Interviewer: The target is an ABC transporter domain-containing protein, possibly just one domain of it, and the binder is a 112-residue nanobody. Residues are numbered straight along each chain, not by an antibody scheme.
Target sequence: MEKFSLPVLSVQNLSAQSQAGWRAVSDISFDVGMGECIAIIGPNGSGKSSLLKAITRQFSIIAGKVELSGIDICQLSRQEMAQWISIVAQHEYVDPRLTVGEYVWLGRTPHACYFSQQEHENVVNQSLTDVGLYHKKEHHFGDLSGGEQQRANIARAFAQKARIILLDEPTNHLDPLARIELLNLVKAKGVTAIAVLHDLSLVSEFADKVLLLQNQKMVAYSCPEGVLNDRFISPTFGLRVIPFQHPRANSIIHHFEALGSNCYDQPRGGVV
Starting nanobody sequence: EVQLVESGGGLVQAGGSLRLSCVASGIDVGRRYMAWYRQPPGNERDWVATITPKETEYADSVKGRFTVSRDNAKNTLYLQMNSLEPEDTATYYCWDFLFDIWGQGTLVTVSS

Modelled complex:
Amino acid sequence: MEKFSLPVLSVQNLSAQSQAGWRAVSDISFDVGMGECIAIIGPNGSGKSSLLKAITRQFSIIAGKVELSGIDICQLSRQEMAQWISIVAQHEYVDPRLTVGEYVWLGRTPHACYFSQQEHENVVNQSLTDVGLYHKKEHHFGDLSGGEQQRANIARAFAQKARIILLDEPTNHLDPLARIELLNLVKAKGVTAIAVLHDLSLVSEFADKVLLLQNQKMVAYSCPEGVLNDRFISPTFGLRVIPFQHPRANSIIHHFEALGSNCYDQPRGGVV
Amino acid sequence: EVQLVESGGGLVQAGGSLRLSCVASGIDVGRRYMAWYRQPPGNERDWVATITPKETEYADSVKGRFTVSRDNAKNTLYLQMNSLEPEDTATYYCWDFLFDIWGQGTLVTVSS
Repeated sequence: MEKFSLPVLSVQNLSAQSQAGWRAVSDISFDVGMGECIAIIGPNGSGKSSLLKAITRQFSIIAGKVELSGIDICQLSRQEMAQWISIVAQHEYVDPRLTVGEYVWLGRTPHACYFSQQEHENVVNQSLTDVGLYHKKEHHFGDLSGGEQQRANIARAFAQKARIILLDEPTNHLDPLARIELLNLVKAKGVTAIAVLHDLSLVSEFADKVLLLQNQKMVAYSCPEGVLNDRFISPTFGLRVIPFQHPRANSIIHHFEALGSNCYDQPRGGVV
Repeated sequence: EVQLVESGGGLVQAGGSLRLSCVASGIDVGRRYMAWYRQPPGNERDWVATITPKETEYADSVKGRFTVSRDNAKNTLYLQMNSLEPEDTATYYCWDFLFDIWGQGTLVTVSS
């Protein structure tokens, strides 16, 4: 059994600014363990994507530090960063004439000189299999549906075999089933993952811990039930949170309602 | 190409000592998150010890008896094993976290 107490990612009193110089995040601290899935949530403009940009050094760190298994990221080259962290960005351009296999192969670039061609091919094929696209390896990327294109984006990130995958709103523009399946693929891989999620209904099944941001600052960092409640969600999102037992599974689901349409000041039916 | 090669295994009597070596090529061990694992005959692979740039950590079963270290000049990770017991009999593997690669292992047999 693998036991190790050092976090894979440690963010310590991090403040960062955009390239234009405005404050992007302030005084953020959290740790991520190996194999943990983290959801970052918060209102629009709260600093979610900016935090990912600070962690990847796209934004300048002005205070604090970020460590990858004890190594300050400021000591890493661009190639070394790509060996540690893969990113599925919110908006990615992909040449639609590439085959799916060729696109996923780009994930091997940070490792090109470190492994044999056969090892790279094996990784690409396995990454495609993990997302259910191996049968479309020779298809053009442009021929894929939007959901399949996002699975190909995930496969490219898997092929990078980085220790951390960052996902910036990876479920946008997907139908409800595709959103769930995409996050399940990531969680099933067992890789350390940090996802910015807009749809709060997806958080509990995906996340081991939830980081709530507001006004470029950290509000809470805890297990899903420790964050997805009226104490934190209502002041931040203007939503009431109603937890209840899943009728066919041994799990709690969270329902969200608007506060502004409700005259109640306390949950009269807010029984647990 | 990146490779990890373990050596130093063998037959040793209970109470004895061995030092295992893991020579790396294609990576620099000096700043890596690396670990030793062992697989007893017919059992699953168990964690033994971890070394990072900042610290070392040990499984409870080996704490105080085993020491992990590295020699950057030789690009080698070591596992010093003292006070060996028959329960320490296993194939020992070196592992690199960043690239998720393993050596082929070295067999340690501790006789009573």
Where does the nanobody sit?

Designer: On a surface that mixes greasy and charged patches. In the starting model, CDR3 lays Phe97, Leu98 and Phe99 against target residues including Met34, Gln83, Trp84, Tyr114 and Phe115. CDR1 and CDR2 cover the target's Phe4 to Leu6 stretch and its loop around Ser69 to Ile71. The binder's Arg31 pairs with the target's Glu80, and its Lys54 with Glu67. All of this is computed: the structures and the binding outcomes are predictions, and none has been measured.

Interviewer: Take the mutant with G26A and L98Y in CDR1 and CDR3, plus P53S in CDR2. What do the old residues do?

Designer: Gly26 only grazes the target's Tyr114, Pro53 sits on Ile71, and Leu98 lies against Gln83 and Trp84. The mutant is predicted to bind far worse, so the starting design remains the incumbent. The model finds no placement it can trust, so there are no new contacts to read. Nor can the loss be assigned to one mutation.

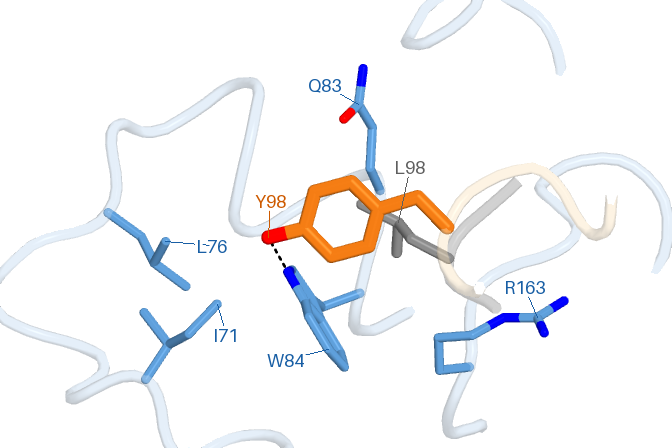
Close-up of L98Y, with the old side chain in gray, the new one in orange and target residues including Gln83, Trp84 and Arg163 in blue. Here and below, any dashes link polar atoms that lie close in one sampled model; a bond that most other predictions lack is treated as absent in the text.

Interviewer: Next, Y33M in CDR1 with T52N and E55G in CDR2?

Designer: Tyr33 rests on the target's Phe4 and Ser69, Thr52 touches Phe4 and Leu6, and Glu55 brushes Ser5 and Leu6. Together the three mutations are expected to help, and this mutant becomes the incumbent. Met33 keeps both of Tyr33's contacts, Asn52 hydrogen-bonds to the backbone of Ser69, and Gly55 touches nothing lasting. The binder's Trp47 also gains contact with Glu2 and Phe4. The flexible, greasy Met may suit Phe4, but the three are not separated here.

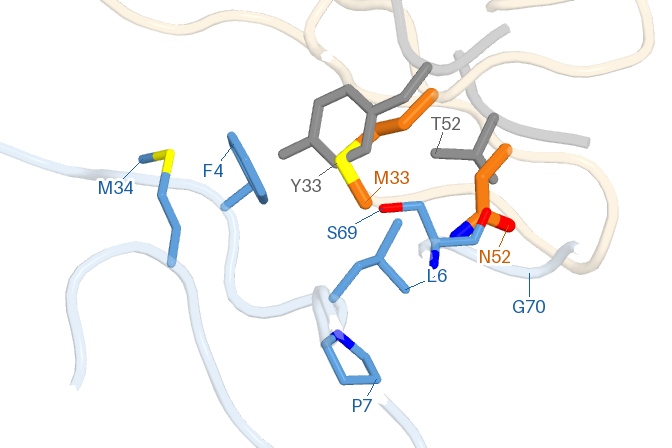
Close-up of Y33M and T52N beside the target's Phe4, Leu6, Ser69 and Gly70.

Interviewer: What about E57D, also in CDR2?

Designer: Glu57 lies along the target's Phe4, Ser5 and Leu6, with hydrogen bonds to Ser5 and to the backbone of Ser5 and Leu6. The predicted effect is neutral, and the incumbent stays. Asp57 keeps the hydrogen bonds to Ser5 but loses the one to Leu6 and the contact with Phe4. Probably the retained acid matters more than the lost length.

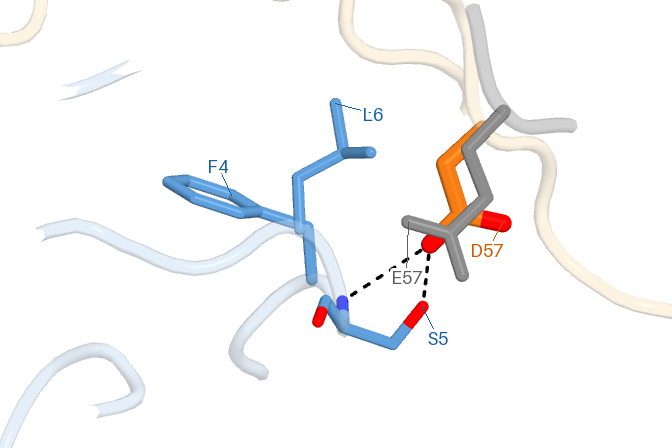
Close-up of E57D at the target's Phe4, Ser5 and Leu6.

Interviewer: Now a triple: G26N and R31N in CDR1, F99T in CDR3.

Designer: Gly26 again only grazes Tyr114. Arg31 forms a salt bridge with the target's Glu80 and hydrogen-bonds to the backbone of Gln75. Phe99 covers Gln83, His111, Tyr114 and Phe115. This mutant underperforms the incumbent in silico by a wide margin and is dropped. Asn31 loses both polar links, and Thr99 keeps only a faint touch on Phe115. Lost charge pairing and lost greasy surface could each contribute; the combination can't say which dominates.

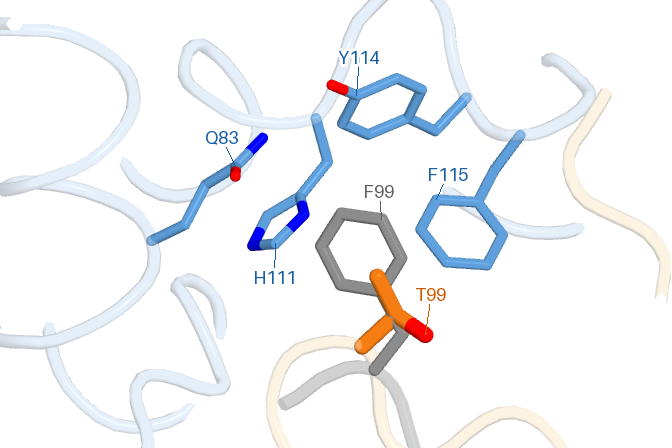
Close-up of F99T near the target's Gln83, His111, Tyr114 and Phe115.

Interviewer: And F97V, in CDR3?

Designer: Phe97 sits among the target's Phe4, Val8, Met34, Trp84 and Arg163, and its backbone hydrogen-bonds to Arg163. The mutant is expected to be a weaker binder, so the incumbent holds. Val97 keeps the backbone hydrogen bond but none of the side-chain contacts. It is probably too small to fill the space.

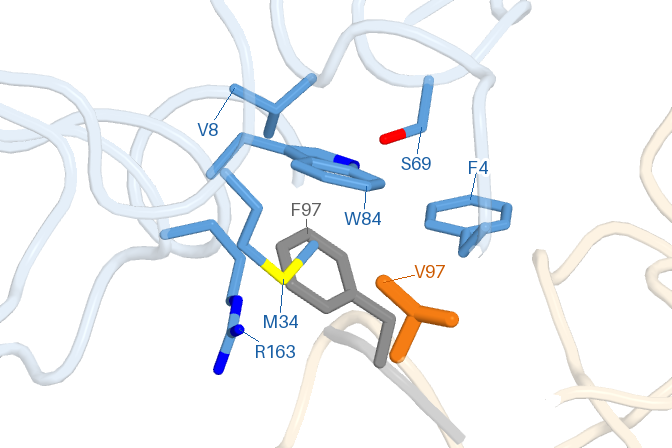
Close-up of F97V among the target's Phe4, Val8, Met34, Trp84 and Arg163.

Interviewer: Same position, F97Y?

Designer: The starting contacts are those just described for Phe97. In silico, the mutant and the incumbent come out level, and the incumbent is kept. Tyr97 still touches Val8, Met34, Trp84 and Arg163, though not Phe4. Its backbone hydrogen bond to Arg163 goes, while the neighbouring Leu98 gains one. Tyr likely works because it keeps an aromatic ring of similar size.

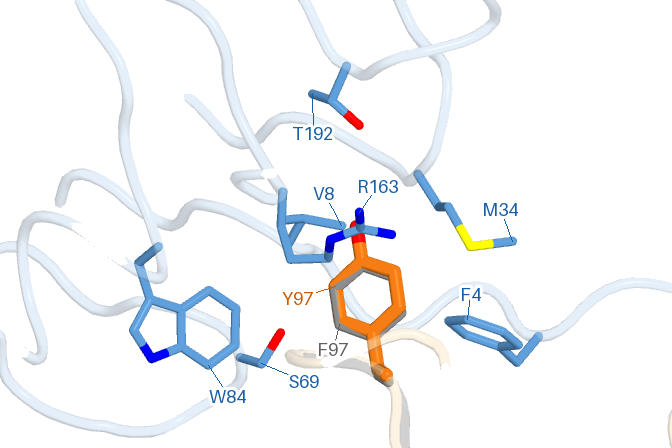
Close-up of F97Y with the target's Val8, Met34, Trp84 and Arg163.

Interviewer: N52T puts the original CDR2 residue back. What is at stake?

Designer: Asn52's hydrogen bond to the backbone of Ser69, and its contact with that residue. The prediction barely distinguishes the two designs, and the incumbent stays. Thr52 swaps Ser69 for contact with Leu6. So that hydrogen bond seems to add little, and T52N is unlikely to explain much of the earlier triple mutant's gain.

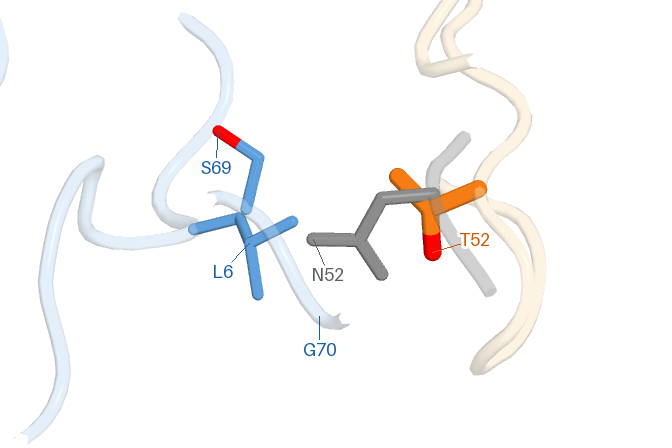
Close-up of N52T by the target's Leu6, Ser69 and Gly70.

Interviewer: V29I, in CDR1?

Designer: Val29 has no lasting contact with the target. The predicted effect is positive, and this mutant takes over as the incumbent. Ile29 doesn't touch the target either. Nearby, the binder's Ile27 now rests on Tyr114, while Asn52 trades its Ser69 hydrogen bond for contact with Leu6. The larger side chain may support CDR1 from within, but the contacts don't settle it.

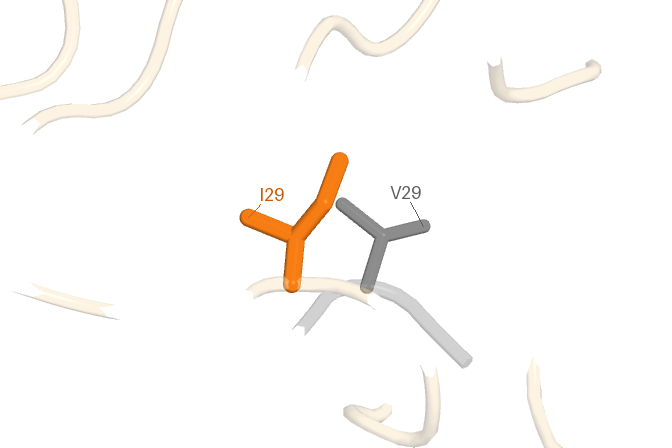
Close-up of V29I, where no target residue is close enough to be drawn.

Interviewer: I101T, at the end of CDR3?

Designer: Ile101 leans on the target's Phe115. The mutant is predicted to bind about as well as the incumbent, which is retained. Thr101 only skims Phe115, while Met33 picks up Leu6. The greasy contact at 101 is probably a minor one.

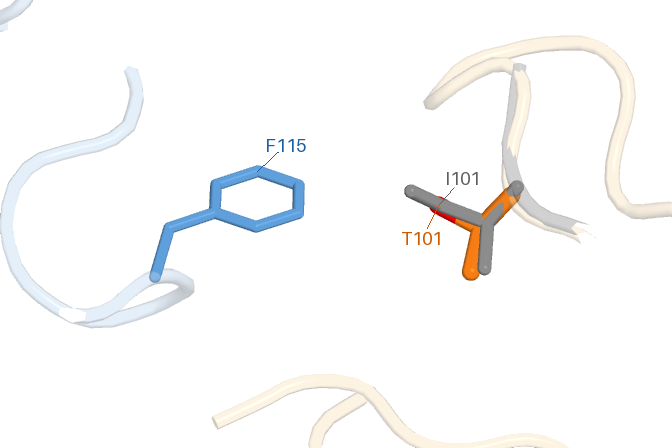
Close-up of I101T facing the target's Phe115.

Interviewer: D100I, one residue earlier?

Designer: Asp100 forms a salt bridge with the target's Arg163. The predicted effect is negative, and the incumbent stands. Ile100 still lies against Arg163 but can't pair with its charge, which is the likely reason. Some of Glu57's contacts with Phe4 and Leu6 disappear too.

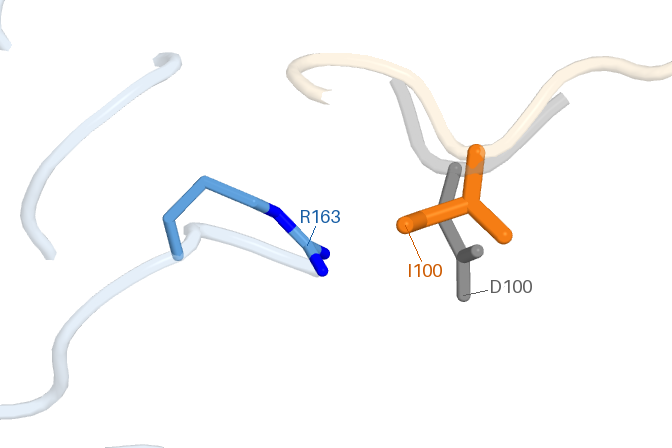
Close-up of D100I opposite the target's Arg163.

Interviewer: And D100G?

Designer: That removes the same salt bridge, along with the whole side chain. It is expected to hurt, so it isn't carried forward. Gly100 makes no lasting contact, and a backbone hydrogen bond to Arg163 passes from Phe97 to Leu98. Again, the missing negative charge is the simplest explanation.

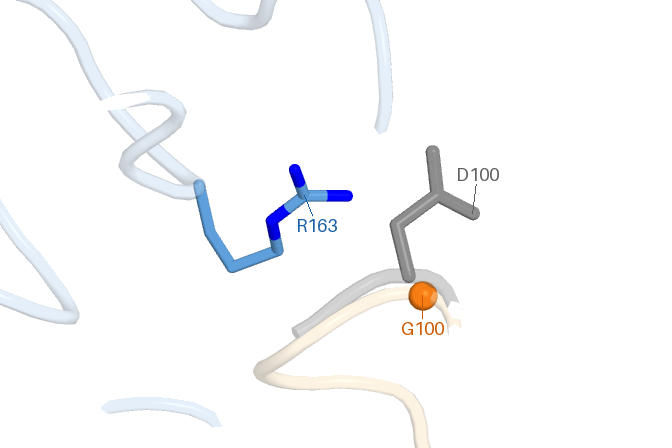
Close-up of D100G opposite the target's Arg163.

Interviewer: F99D, on its own this time?

Designer: Phe99 covers Gln83, His111, Tyr114 and Phe115 on the target. The mutant is predicted to bind far worse, and the incumbent is unchanged. No trustworthy placement emerges, so the new contacts are unknown. A charged side chain probably sits poorly where an aromatic one met Tyr114 and Phe115.

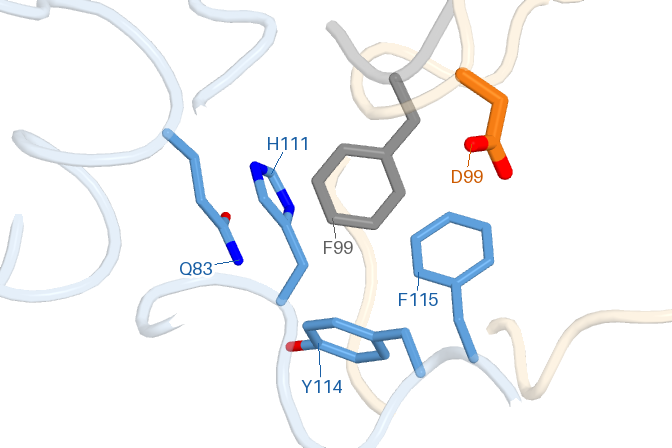
Close-up of F99D near the target's His111, Tyr114 and Phe115.

Interviewer: Back to 97, with F97W?

Designer: Phe97 still holds its place among Phe4, Val8, Met34, Trp84 and Arg163. With Trp there, the design underperforms badly in silico, and the incumbent stays. Trp97 reaches Ser69 and keeps Val8, Trp84 and Arg163, but loses Phe4, Met34 and the backbone hydrogen bond to Arg163. It is probably too bulky for this space.

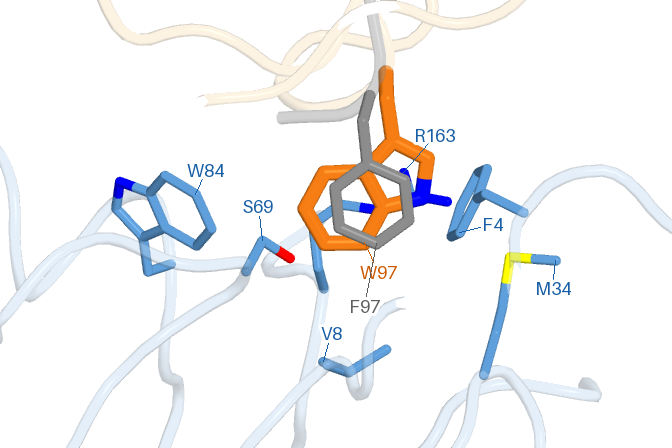
Close-up of F97W among the target's Phe4, Met34, Ser69, Trp84 and Arg163.

Interviewer: N52S, in CDR2?

Designer: Asn52 now rests on the target's Leu6. No real change is predicted, and the incumbent is kept. Ser52 just skims Leu6 and Ser69, while Met33 gains contact with Leu6. This position appears to tolerate small polar side chains.

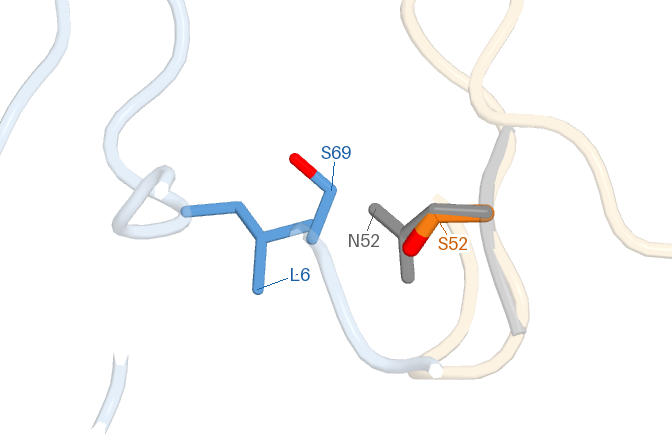
Close-up of N52S near the target's Leu6 and Ser69.

Interviewer: Three together in CDR3: F97Y, L98Q and F99M?

Designer: Phe97 and Phe99 have the contacts already described, and Leu98 lies on Gln83 and Trp84. The mutant is predicted to bind worse, so the incumbent remains. Tyr97 loses Phe4, Gln98 hydrogen-bonds to Gln83 and Trp84, and Met99 keeps all of Phe99's contacts. Asp100's salt bridge with Arg163 vanishes, which may contribute. F97Y alone was neutral, so suspicion falls on the other two mutations or on the combination.

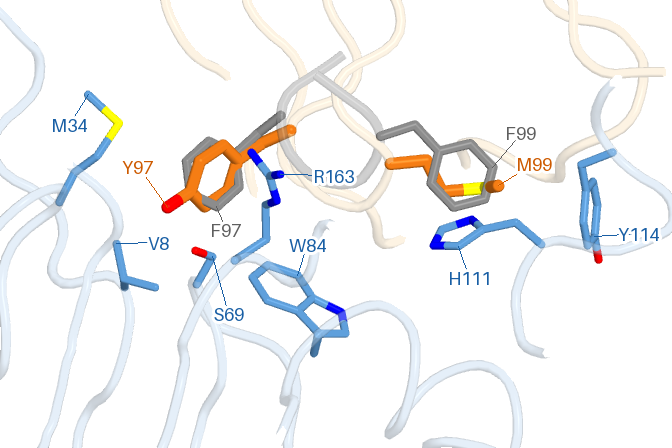
Close-up of F97Y and F99M with the target's Met34, Trp84, His111, Tyr114 and Arg163.

Interviewer: D100Q?

Designer: At stake is the Asp100 salt bridge with Arg163. The mutant is expected to be a much weaker binder, and the incumbent holds. Gln100 touches Arg163 and hydrogen-bonds to the backbone of Lys161, but the whole nanobody shifts and contacts with Glu2 and Leu6 are lost. Polarity without the negative charge seems not to be enough.

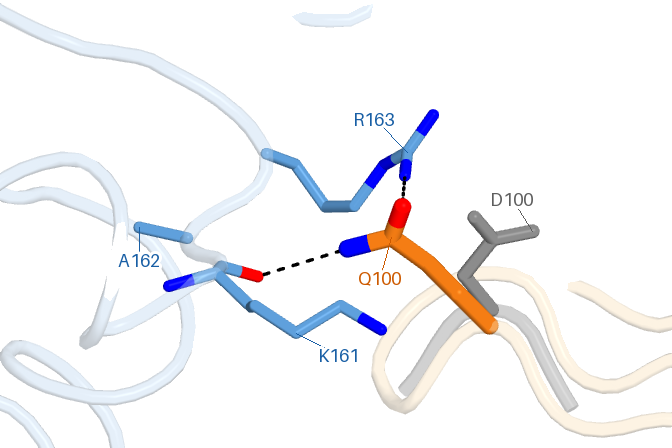
Close-up of D100Q with the target's Lys161, Ala162 and Arg163.

Interviewer: And T50M, in CDR2?

Designer: Thr50 just skims the target's Phe4. The mutant is predicted to bind worse, leaving the incumbent in place. Met50 reaches Leu6, but Pro53 loses Gly70 and Glu57 loses its hydrogen bond to the backbone of Leu6. The longer side chain may disturb its CDR2 neighbours.

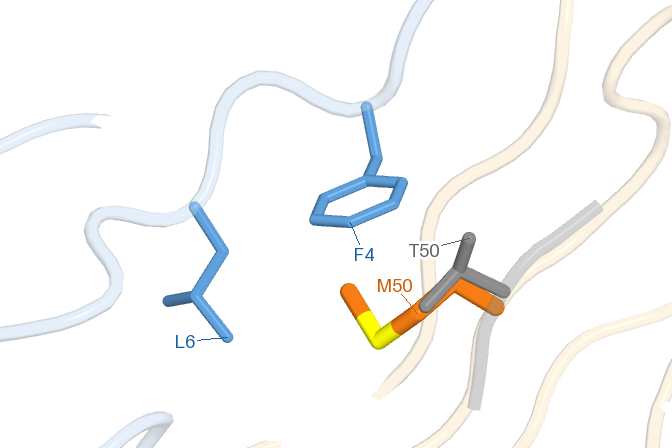
Close-up of T50M near the target's Phe4 and Leu6.

Interviewer: So which design stands at the end?

Designer: The one carrying Y33M, T52N, E55G and V29I, predicted to bind far better than the starting design.
Final nanobody sequence: EVQLVESGGGLVQAGGSLRLSCVASGIDIGRRMMAWYRQPPGNERDWVATINPKGTEYADSVKGRFTVSRDNAKNTLYLQMNSLEPEDTATYYCWDFLFDIWGQGTLVTVSS

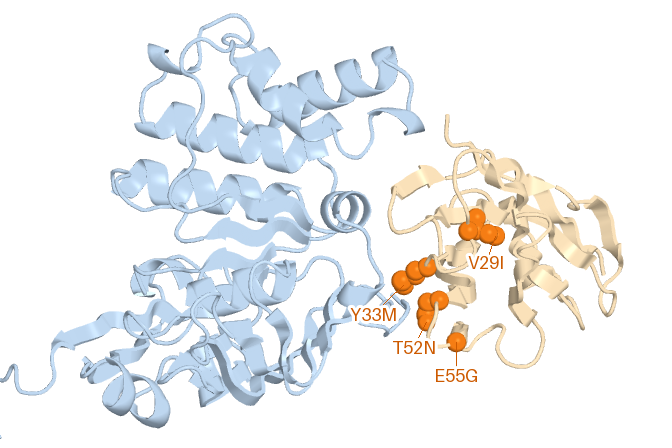
The whole final complex, with the target in pale blue, the binder in pale orange and the side chains that differ from the start as orange spheres.

Interviewer: What does this target want from a binder?

Designer: The predictions favor a CDR3 that pairs aromatic bulk with one negative charge. Position 97 wants a ring the size of Phe or Tyr: Val looks too small and Trp too large. Position 99 favors Phe against Tyr114 and Phe115, and Asp should be avoided; Thr and Met appear only in losing combinations, so their own effects are unclear. At 100, keep Asp facing Arg163, since Ile, Gly and Gln all do worse. Leu98 is best left alone, though its replacements were never tested singly.

In CDR2, position 57 wants an acid, Glu or Asp, beside Ser5. Position 52 accepts Asn, Thr or Ser, and 50 prefers Thr to Met. In CDR1, Ile29 helps without touching the target, Met33 and Gly55 of CDR2 come with a gain they can't be individually credited for, and Arg31 is worth keeping near Gln75 and Glu80, with the doubt that Asn31 was only tried in company. Position 101 is forgiving: Ile and Thr score alike.